# Reading the interface between a minibinder and a Nocardia blue copper protein

The starting design is an 89-residue minibinder that sets three helices and a connecting loop against a blue (type 1) copper domain-containing protein from Nocardia. Every structure and outcome here comes from computation, and none has been measured experimentally.

Target sequence: MTPGGPEPMPNMPGMSNVPRTPAAVAGPNAVAIDNFAFGPQTVTVRAGTTVTWTNRDEEPHTVVARDGSFHSPGMGTGATFSFTFAQPGTFAYFCSIHPFMHATVVVTP

Starting binder sequence: QNFFSEEFLERAIFYFALDLDYYLVKKNGIKARKLSPKAFEKYYEFFKENISDEEDLEKVFRESLKALGLSEEEIEEAWKEFMEKVKKQ

Folding the sequences together gives this model.
């Protein structure tokens, strides 16, 4: 298996070079970790959507669901973490290193 | 009980950040980092607004370590060592 991303992503890539703009690249299913904050603090997606976090801080961070449904490893600068939300609901999460950092994913049917 | 002096608060923040970084390294293999002035400022604002007494501090500390993957037994020991360090002169 040729590794493509952090999760089993079978698609071939061809394109990892989308134009980069600082801090503004997050799409509707993406969360940037920047300046000790999750942006956007609330993201809304439909069930079945994969959300991707990218750490843009020099400090390491984590993405940990308060209900235990997802738990990233420590994420150094530039690291990404993805999770696919199969069930509708409201999923509060935080950084386990920096408890003042918290956010929410709202998942609609 | 807002008995927290500025000196106590600064020690609490310092050791809180240091201990969490230690366990992040131990449990996740991420390199240790120094507590930056920006991170200290964020902790300071958070503690001033949300931490009124030792019970509040314990709750936040335990939640963070649990999320880092520590067992209840490990958390209990870490909390005792943390408070010992924070209360030292």
């Amino acid at each position: 298996m040729t590794p493509g991303g952090p999760e089993p992503m079978p698609n071939m890539p061809g394109m990892s070079n989308v134009p980069r703009t600082p801090a503004a690249v997050a799409g509707p299913n993406a969360v940037a970790i920047d300046n000790f904050a999750f942006g956007p603090q609330t993201v809304t997606v439909r069930a079945g959507t994969t959300v991707t976090w990218t750490n843009r801080d020099e400090e390491p961070h984590t993405v940990v669901a308060r209900d235990g449904s997802f738990h990233s490893p420590g994420m150094g600068t530039g690291a990404t973490f993805s999770f696919t939300f199969a069930q509708p609901g409201t999923f509060a999460y935080f950084c386990s290193i920096h408890p003042f950092m918290h956010a929410t994913v709202v998942v609609t049917p | 009980q807002n008995f927290f002096s500025e000196e106590f608060l600064e020690r609490a923040i310092f050791y809180f950040a240091l201990d969490l970084d230690y366990y992040l390294v131990k449990k996740n293999g991420i390199k240790a980092r120094k507590l930056s002035p920006k991170a200290f400022e964020k902790y300071y604002e958070f503690f001033k607004e949300n931490i009124s007494d030792e019970e509040d501090l314990e709750k936040v500390f335990r939640e963070s370590l649990k999320a880092l993957g520590l067992s209840e037994e490990e958390i209990e020991e870490a909390w005792k060592e943390f408070m010992e360090k924070v209360k030292k002169q």

The binder covers a surface made mostly of loops, including a largely hydrophobic stretch from target Ile97 to Phe100. From binder helix 1, Phe16 meets target Pro99, while Leu20 and Leu24 meet target Ile97. The binder's loop lies over target Glu58, Glu59, Pro60 and Gly74. Helix 2 rests against target Phe36, Pro99 and Phe100, and helix 3 runs past target Ser96 toward His71.

## Serine in place of Ile30

Serine in place of Ile30 leaves predicted binding about the same. In the binder's loop, isoleucine rests against target Pro60, Gly74 and Met75, whereas the small, polar serine only grazes Pro60 and Gly74. That packing seems to contribute little, and the mutation is not kept.

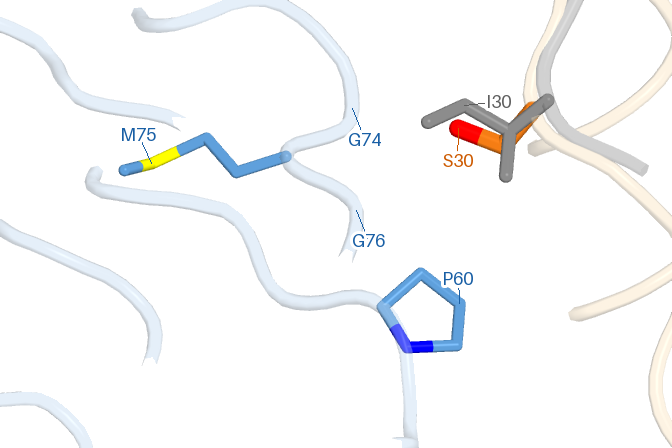
Serine (orange) in place of binder Ile30 (gray), with target Pro60, Gly74 and Met75 in blue. Throughout, dashed lines are the polar contacts of just the one model drawn; the text follows the consensus of the predictions, so the two can differ.

## Valine in place of Tyr43

With valine in place of Tyr43, the variant underperforms the starting design in silico. The helix 2 tyrosine hydrogen-bonds to the backbone of target Ile97 and lies against His98, Pro99 and Phe100. Valine reaches only Phe100, and the binder sits differently, perhaps because so short a side chain cannot support the original arrangement.

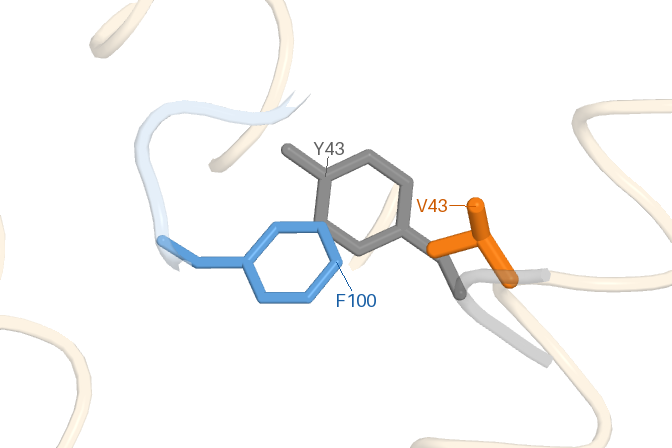
Valine in place of Tyr43 near target Phe100, with the old binder superimposed on the new pose.

## Phenylalanine in place of Tyr43

Phenylalanine in place of Tyr43 is predicted to diminish binding. The ring still meets target His98, Pro99 and Phe100, but without a hydroxyl it cannot hydrogen-bond to the Ile97 backbone. That bond probably helps an aromatic ring sit here, and tyrosine stays.

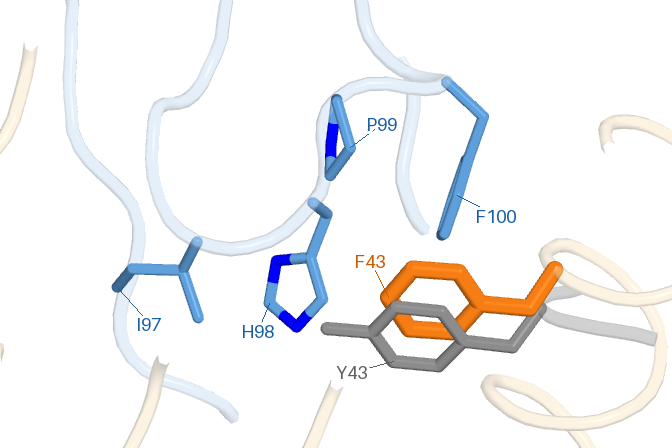
Phenylalanine in place of Tyr43, beside target Ile97, His98, Pro99 and Phe100.

## Glycine in place of Ala67

Glycine in place of Ala67 makes the modelled interaction much stronger, and this variant becomes the best design so far. On helix 3, alanine contacts target Val64, Phe94 and Ser96, and its backbone hydrogen-bonds to target His71. Glycine only brushes Val64 and Ser96. Reduced contact does not explain the gain, though removing the methyl group may let the helix settle more comfortably.

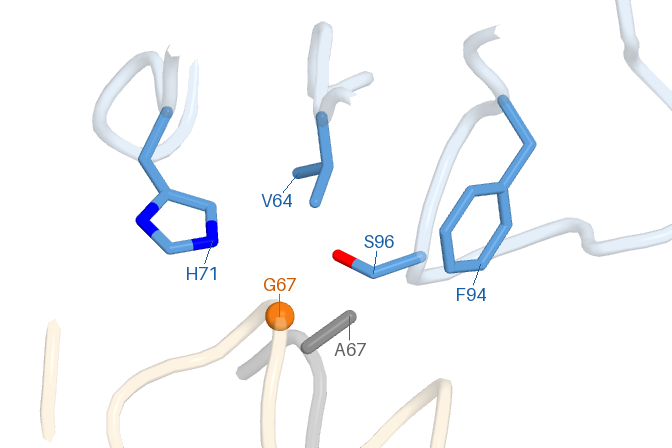
Glycine in place of Ala67, among target Val64, His71, Phe94 and Ser96.

## Histidine in place of Leu68

Histidine in place of Leu68 underperforms the Gly67 design in silico by a wide margin. Leucine lightly touches target Thr62, Ser96 and Ile97, while histidine presses against Ser96. Elsewhere, binder Asn28 loses its hydrogen bond to target Gly74, binder Ile30 leaves target Pro60, and binder Glu63 loses its salt bridge to target Arg66. Such scattered losses suggest that the polar ring shifts the binder.

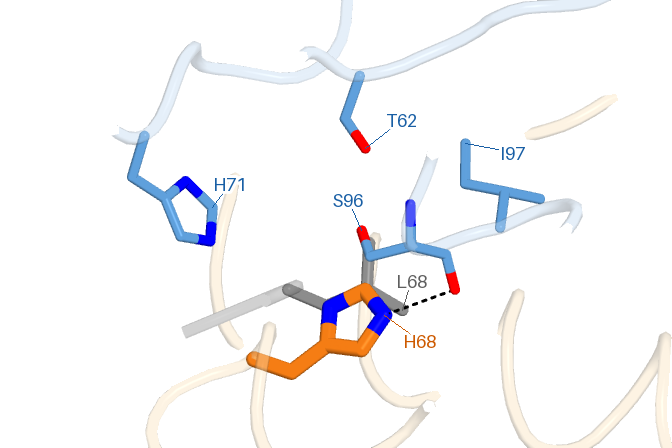
Histidine in place of Leu68, with target Thr62, His71, Ser96 and Ile97.

## Leucine in place of Glu63

The predicted effect of leucine in place of Glu63 is neutral. This helix 3 position trades its salt bridge with target Arg66 for hydrophobic contact with target Phe94, while binder Tyr43 loses contact with target Pro99. The changes may roughly cancel, and glutamate is retained.

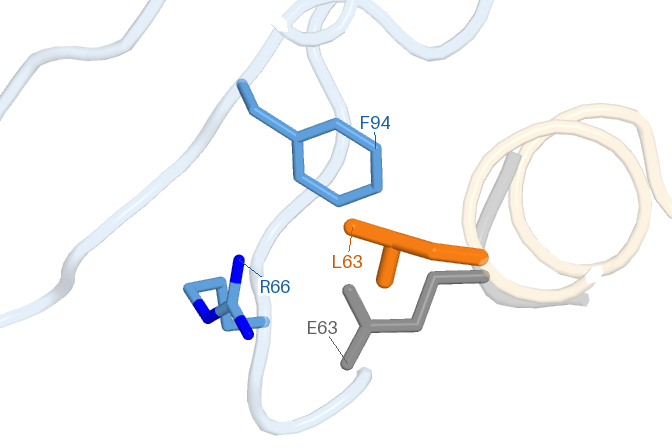
Leucine in place of Glu63, near target Arg66 and Phe94.

## Phenylalanine in place of Val60

With phenylalanine in place of Val60, the modelled interface deteriorates sharply. Either side chain reaches target Pro99 from helix 3, but binder Phe46 now loses that proline, and the salt bridge from binder Glu63 to target Arg66 disappears. The larger ring probably crowds its neighbours.

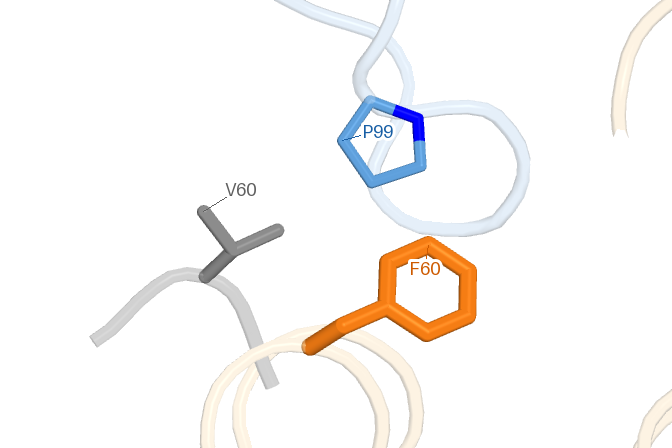
Phenylalanine in place of Val60, next to target Pro99.

## Threonine in place of Lys38

Threonine in place of Lys38 makes little difference to predicted binding and is not carried forward. This helix 2 position keeps its contact with target Phe36 but gives up a hydrogen bond to target Asn35. A new salt bridge between binder Arg33 and target Glu58 may compensate.

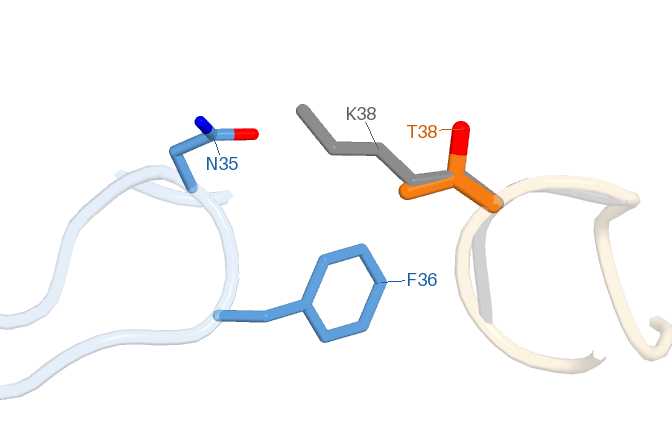
Threonine in place of Lys38, beside target Asn35 and Phe36.

## Histidine in place of Leu20

Histidine in place of Leu20 has a negative predicted effect. Hydrophobic contact with target Ile97 gives way to a hydrogen bond with the target Ser96 backbone. Binder Arg33, Glu63 and Gly67 gain contacts with target Glu58, Phe94 and His71 respectively, while binder Asn28 loses its bond to target Gly74. The additions apparently cannot make up for the losses, notably the nonpolar cover over Ile97.

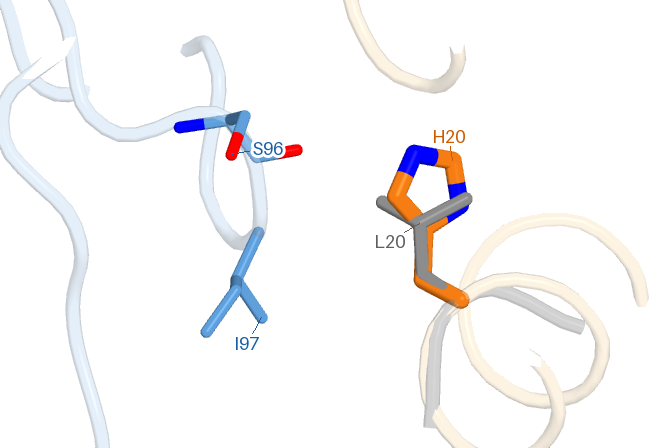
Histidine in place of Leu20, with target Ser96 and Ile97.

## Tryptophan in place of Phe46

Tryptophan in place of Phe46 roughly matches the best design so far in silico. From helix 2, both aromatic side chains lie against target Pro99 and Phe100, as flat rings often do with proline and with each other. The extra bulk brings no clear benefit, so phenylalanine stays.

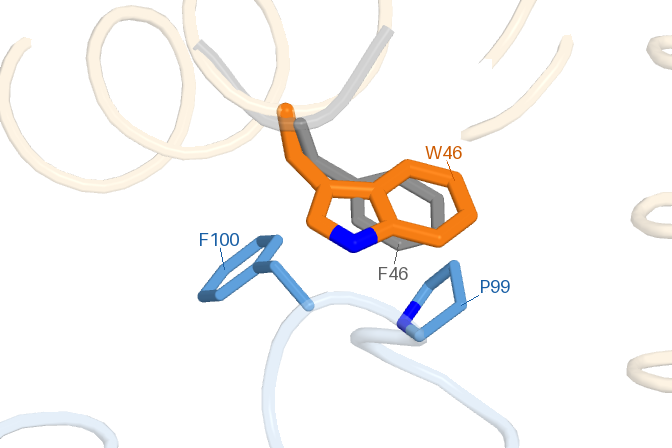
Tryptophan in place of Phe46, against target Pro99 and Phe100.

## Isoleucine in place of Phe46

Isoleucine in place of Phe46 is predicted to diminish binding greatly. Phenylalanine covers target Pro99 and Phe100, but the variant cannot be placed reliably on the target, so its contacts are unknown. Hydrophobicity alone seems insufficient here, perhaps because a branched side chain lacks a ring's reach and flat face.

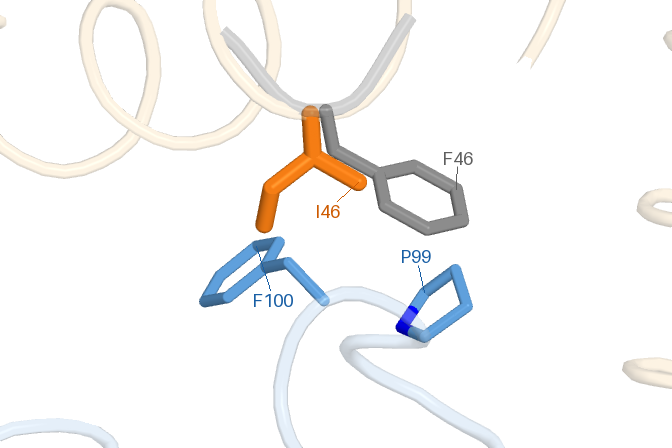
Isoleucine in place of Phe46 near target Pro99 and Phe100, with the variant overlaid on the earlier design's pose.

## Lysine in place of Phe46

For lysine in place of Phe46, the predicted effect is strongly negative. Again, no trustworthy binding arrangement emerges. A flexible, charged side chain is plausibly a poor substitute for a ring against the nonpolar target residues Pro99 and Phe100.

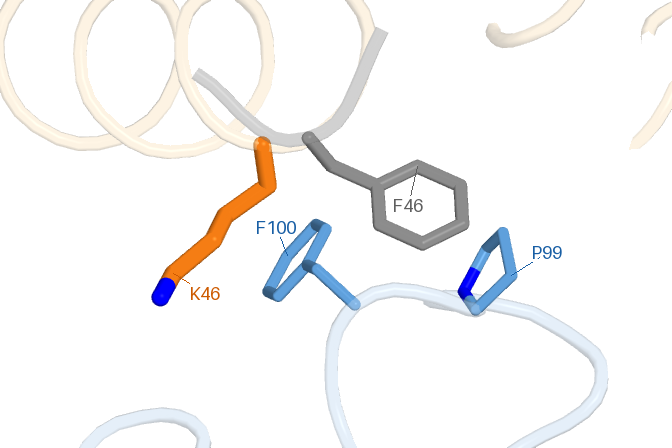
Lysine in place of Phe46 near target Pro99 and Phe100, with the variant overlaid on the earlier design's pose.

## Tyrosine in place of Asn28

Tyrosine in place of Asn28 is predicted to boost binding, and it joins Gly67 in the best design so far. On helix 1, asparagine touches target Gly74 and hydrogen-bonds to its backbone. Tyrosine gives up that bond but spreads across target Pro73 and Gly74, a surface that probably suits a broad ring. Binder Gly67 also gains a backbone hydrogen bond to target Ser96, while binder Arg33 leaves target Pro60.

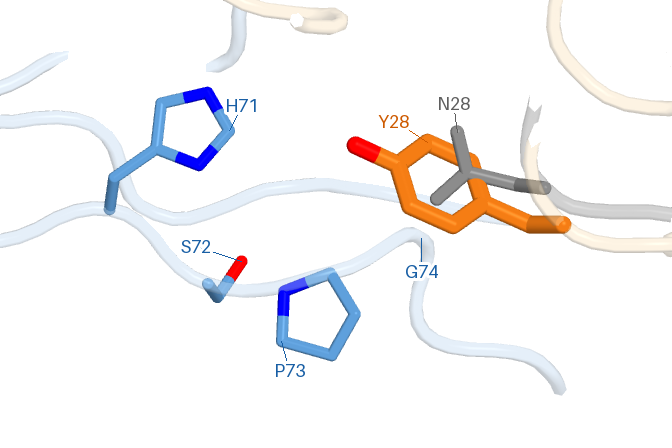
Tyrosine in place of Asn28, along target His71, Ser72, Pro73 and Gly74.

## Asparagine in place of Phe46

With asparagine in place of Phe46, the modelled interaction gets much weaker than in the Tyr28 design. The small, polar side chain keeps contact with target Phe100 but loses Pro99, and binder Ile30 slips off target Pro60. This again suggests that the site needs a large aromatic surface.

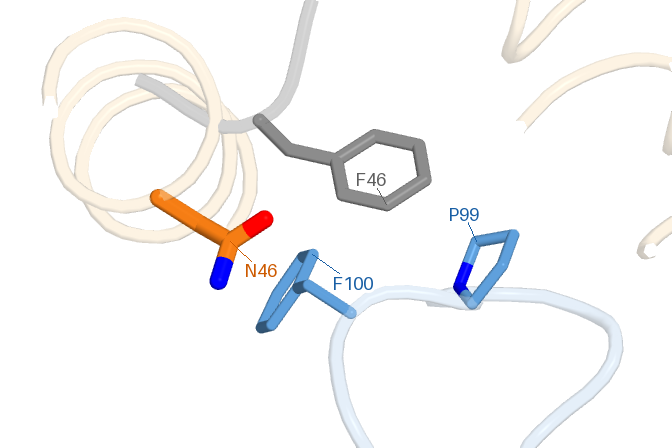
Asparagine in place of Phe46, beside target Pro99 and Phe100.

## Leucine in place of Tyr43

Leucine in place of Tyr43 leaves predicted binding essentially level, and tyrosine is retained. Leucine touches target Pro99 and Phe100 but loses His98 and the Ile97 backbone bond, while binder Val60 loses target Pro99. The hydrogen bond therefore seems dispensable in this variant. Leucine may fit better than valine or phenylalanine, but those variants lack Gly67 and Tyr28, so the comparison is indirect.

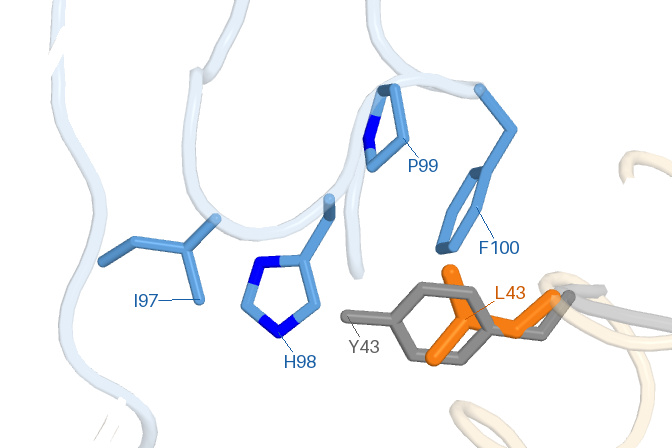
Leucine in place of Tyr43, with target Ile97, His98, Pro99 and Phe100.

## Phenylalanine in place of Leu24

Phenylalanine in place of Leu24 underperforms in silico. The ring keeps leucine's contacts with target Pro60 and Ile97 and adds Thr62 and Gly74, while binder Leu68 gains contact with target Ile97. However, binder Tyr43 loses target His98, and binder Gly67 loses its bond to target Ser96. Added bulk on helix 1 may disturb the seating of the other helices.

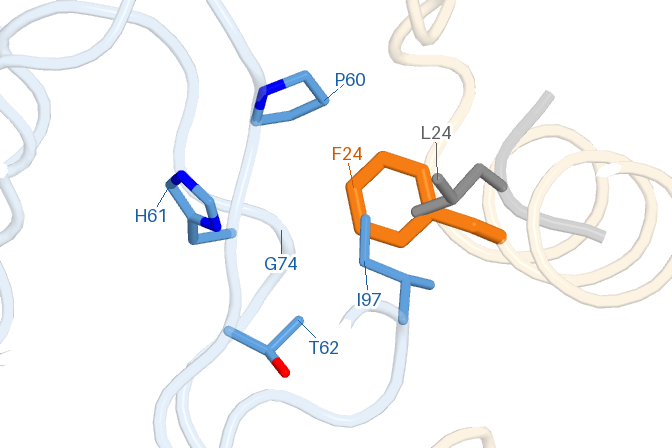
Phenylalanine in place of Leu24, among target Pro60, Thr62, Gly74 and Ile97.

## Valine in place of Lys66

With valine in place of Lys66, the modelled interface deteriorates severely. Both residues only skim target His71, so the contacts do not explain the result. One possibility is that valine, which branches close to the backbone and is less at home in helices, unsettles helix 3 next to Gly67.

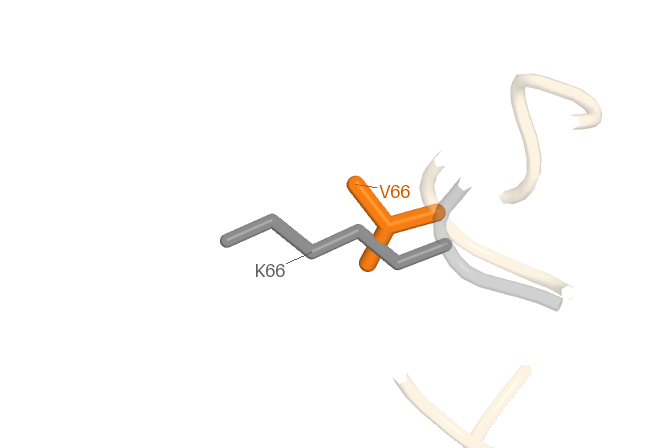
Valine in place of Lys66, with no target residue near enough to be drawn.

## Methionine in place of Ile30

Methionine in place of Ile30 has no appreciable predicted effect and is not kept. It preserves contact with target Pro60 and Gly74 and extends to Met75, while binder Arg33 regains target Pro60. Together with the serine variant, this suggests a tolerant loop position where the amount of packing matters little.

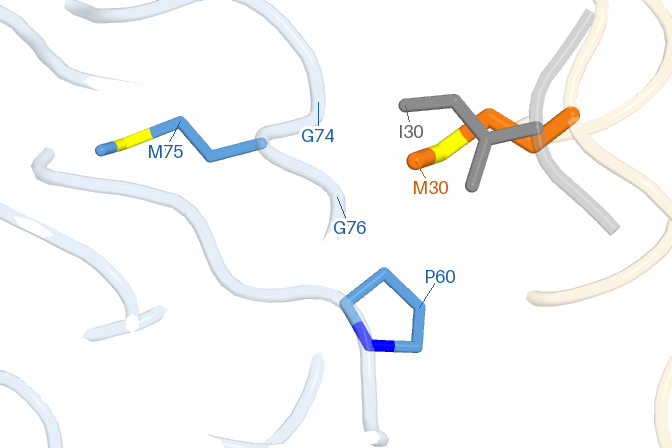
Methionine in place of Ile30, near target Pro60, Gly74 and Met75.

## The final design

The best design overall carries glycine in place of Ala67 and tyrosine in place of Asn28. It far outperforms the starting design in silico, and its interface is predicted with confidence.

Final binder sequence: QNFFSEEFLERAIFYFALDLDYYLVKKYGIKARKLSPKAFEKYYEFFKENISDEEDLEKVFRESLKGLGLSEEEIEEAWKEFMEKVKKQ

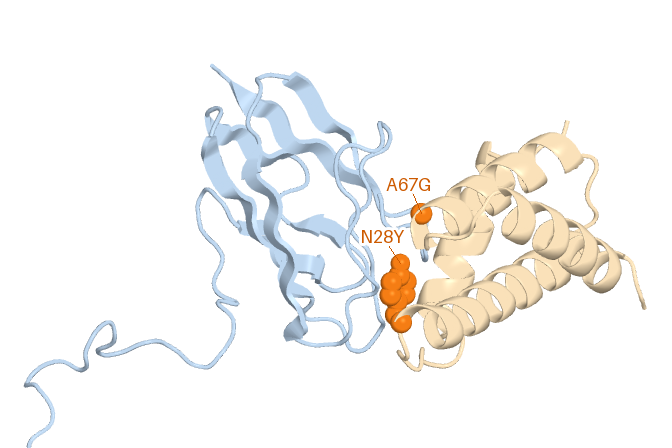
The whole final complex, with the target in pale blue, the binder in pale orange, and binder Tyr28 and Gly67 as orange spheres.

## What this target wants from a binder

The predictions favor close, nonpolar cover over target Ile97, Pro99 and Phe100. Binder position 46 appears to need an aromatic ring, either phenylalanine or tryptophan. Position 43 suits tyrosine, which also bonds to the target backbone, although leucine serves about as well once Gly67 and Tyr28 are present. Around these, the predictions favor moderately sized aliphatic side chains: leucine at binder positions 20, 24 and 68, and valine at 60.

Beside this patch, the predicted gains come from glycine at binder position 67, near target His71 and Ser96, and from tyrosine at 28, across target Pro73 and Gly74. Binder positions 30, 38 and 63 tolerate the mutations tried without benefiting from them.

In the binder, the predictions argue against isoleucine, lysine or asparagine at 46, valine or phenylalanine at 43, phenylalanine at 24 or 60, histidine at 20 or 68, and valine at 66. They appear to favor side chains that let all three helices sit well together over those that simply add local contact.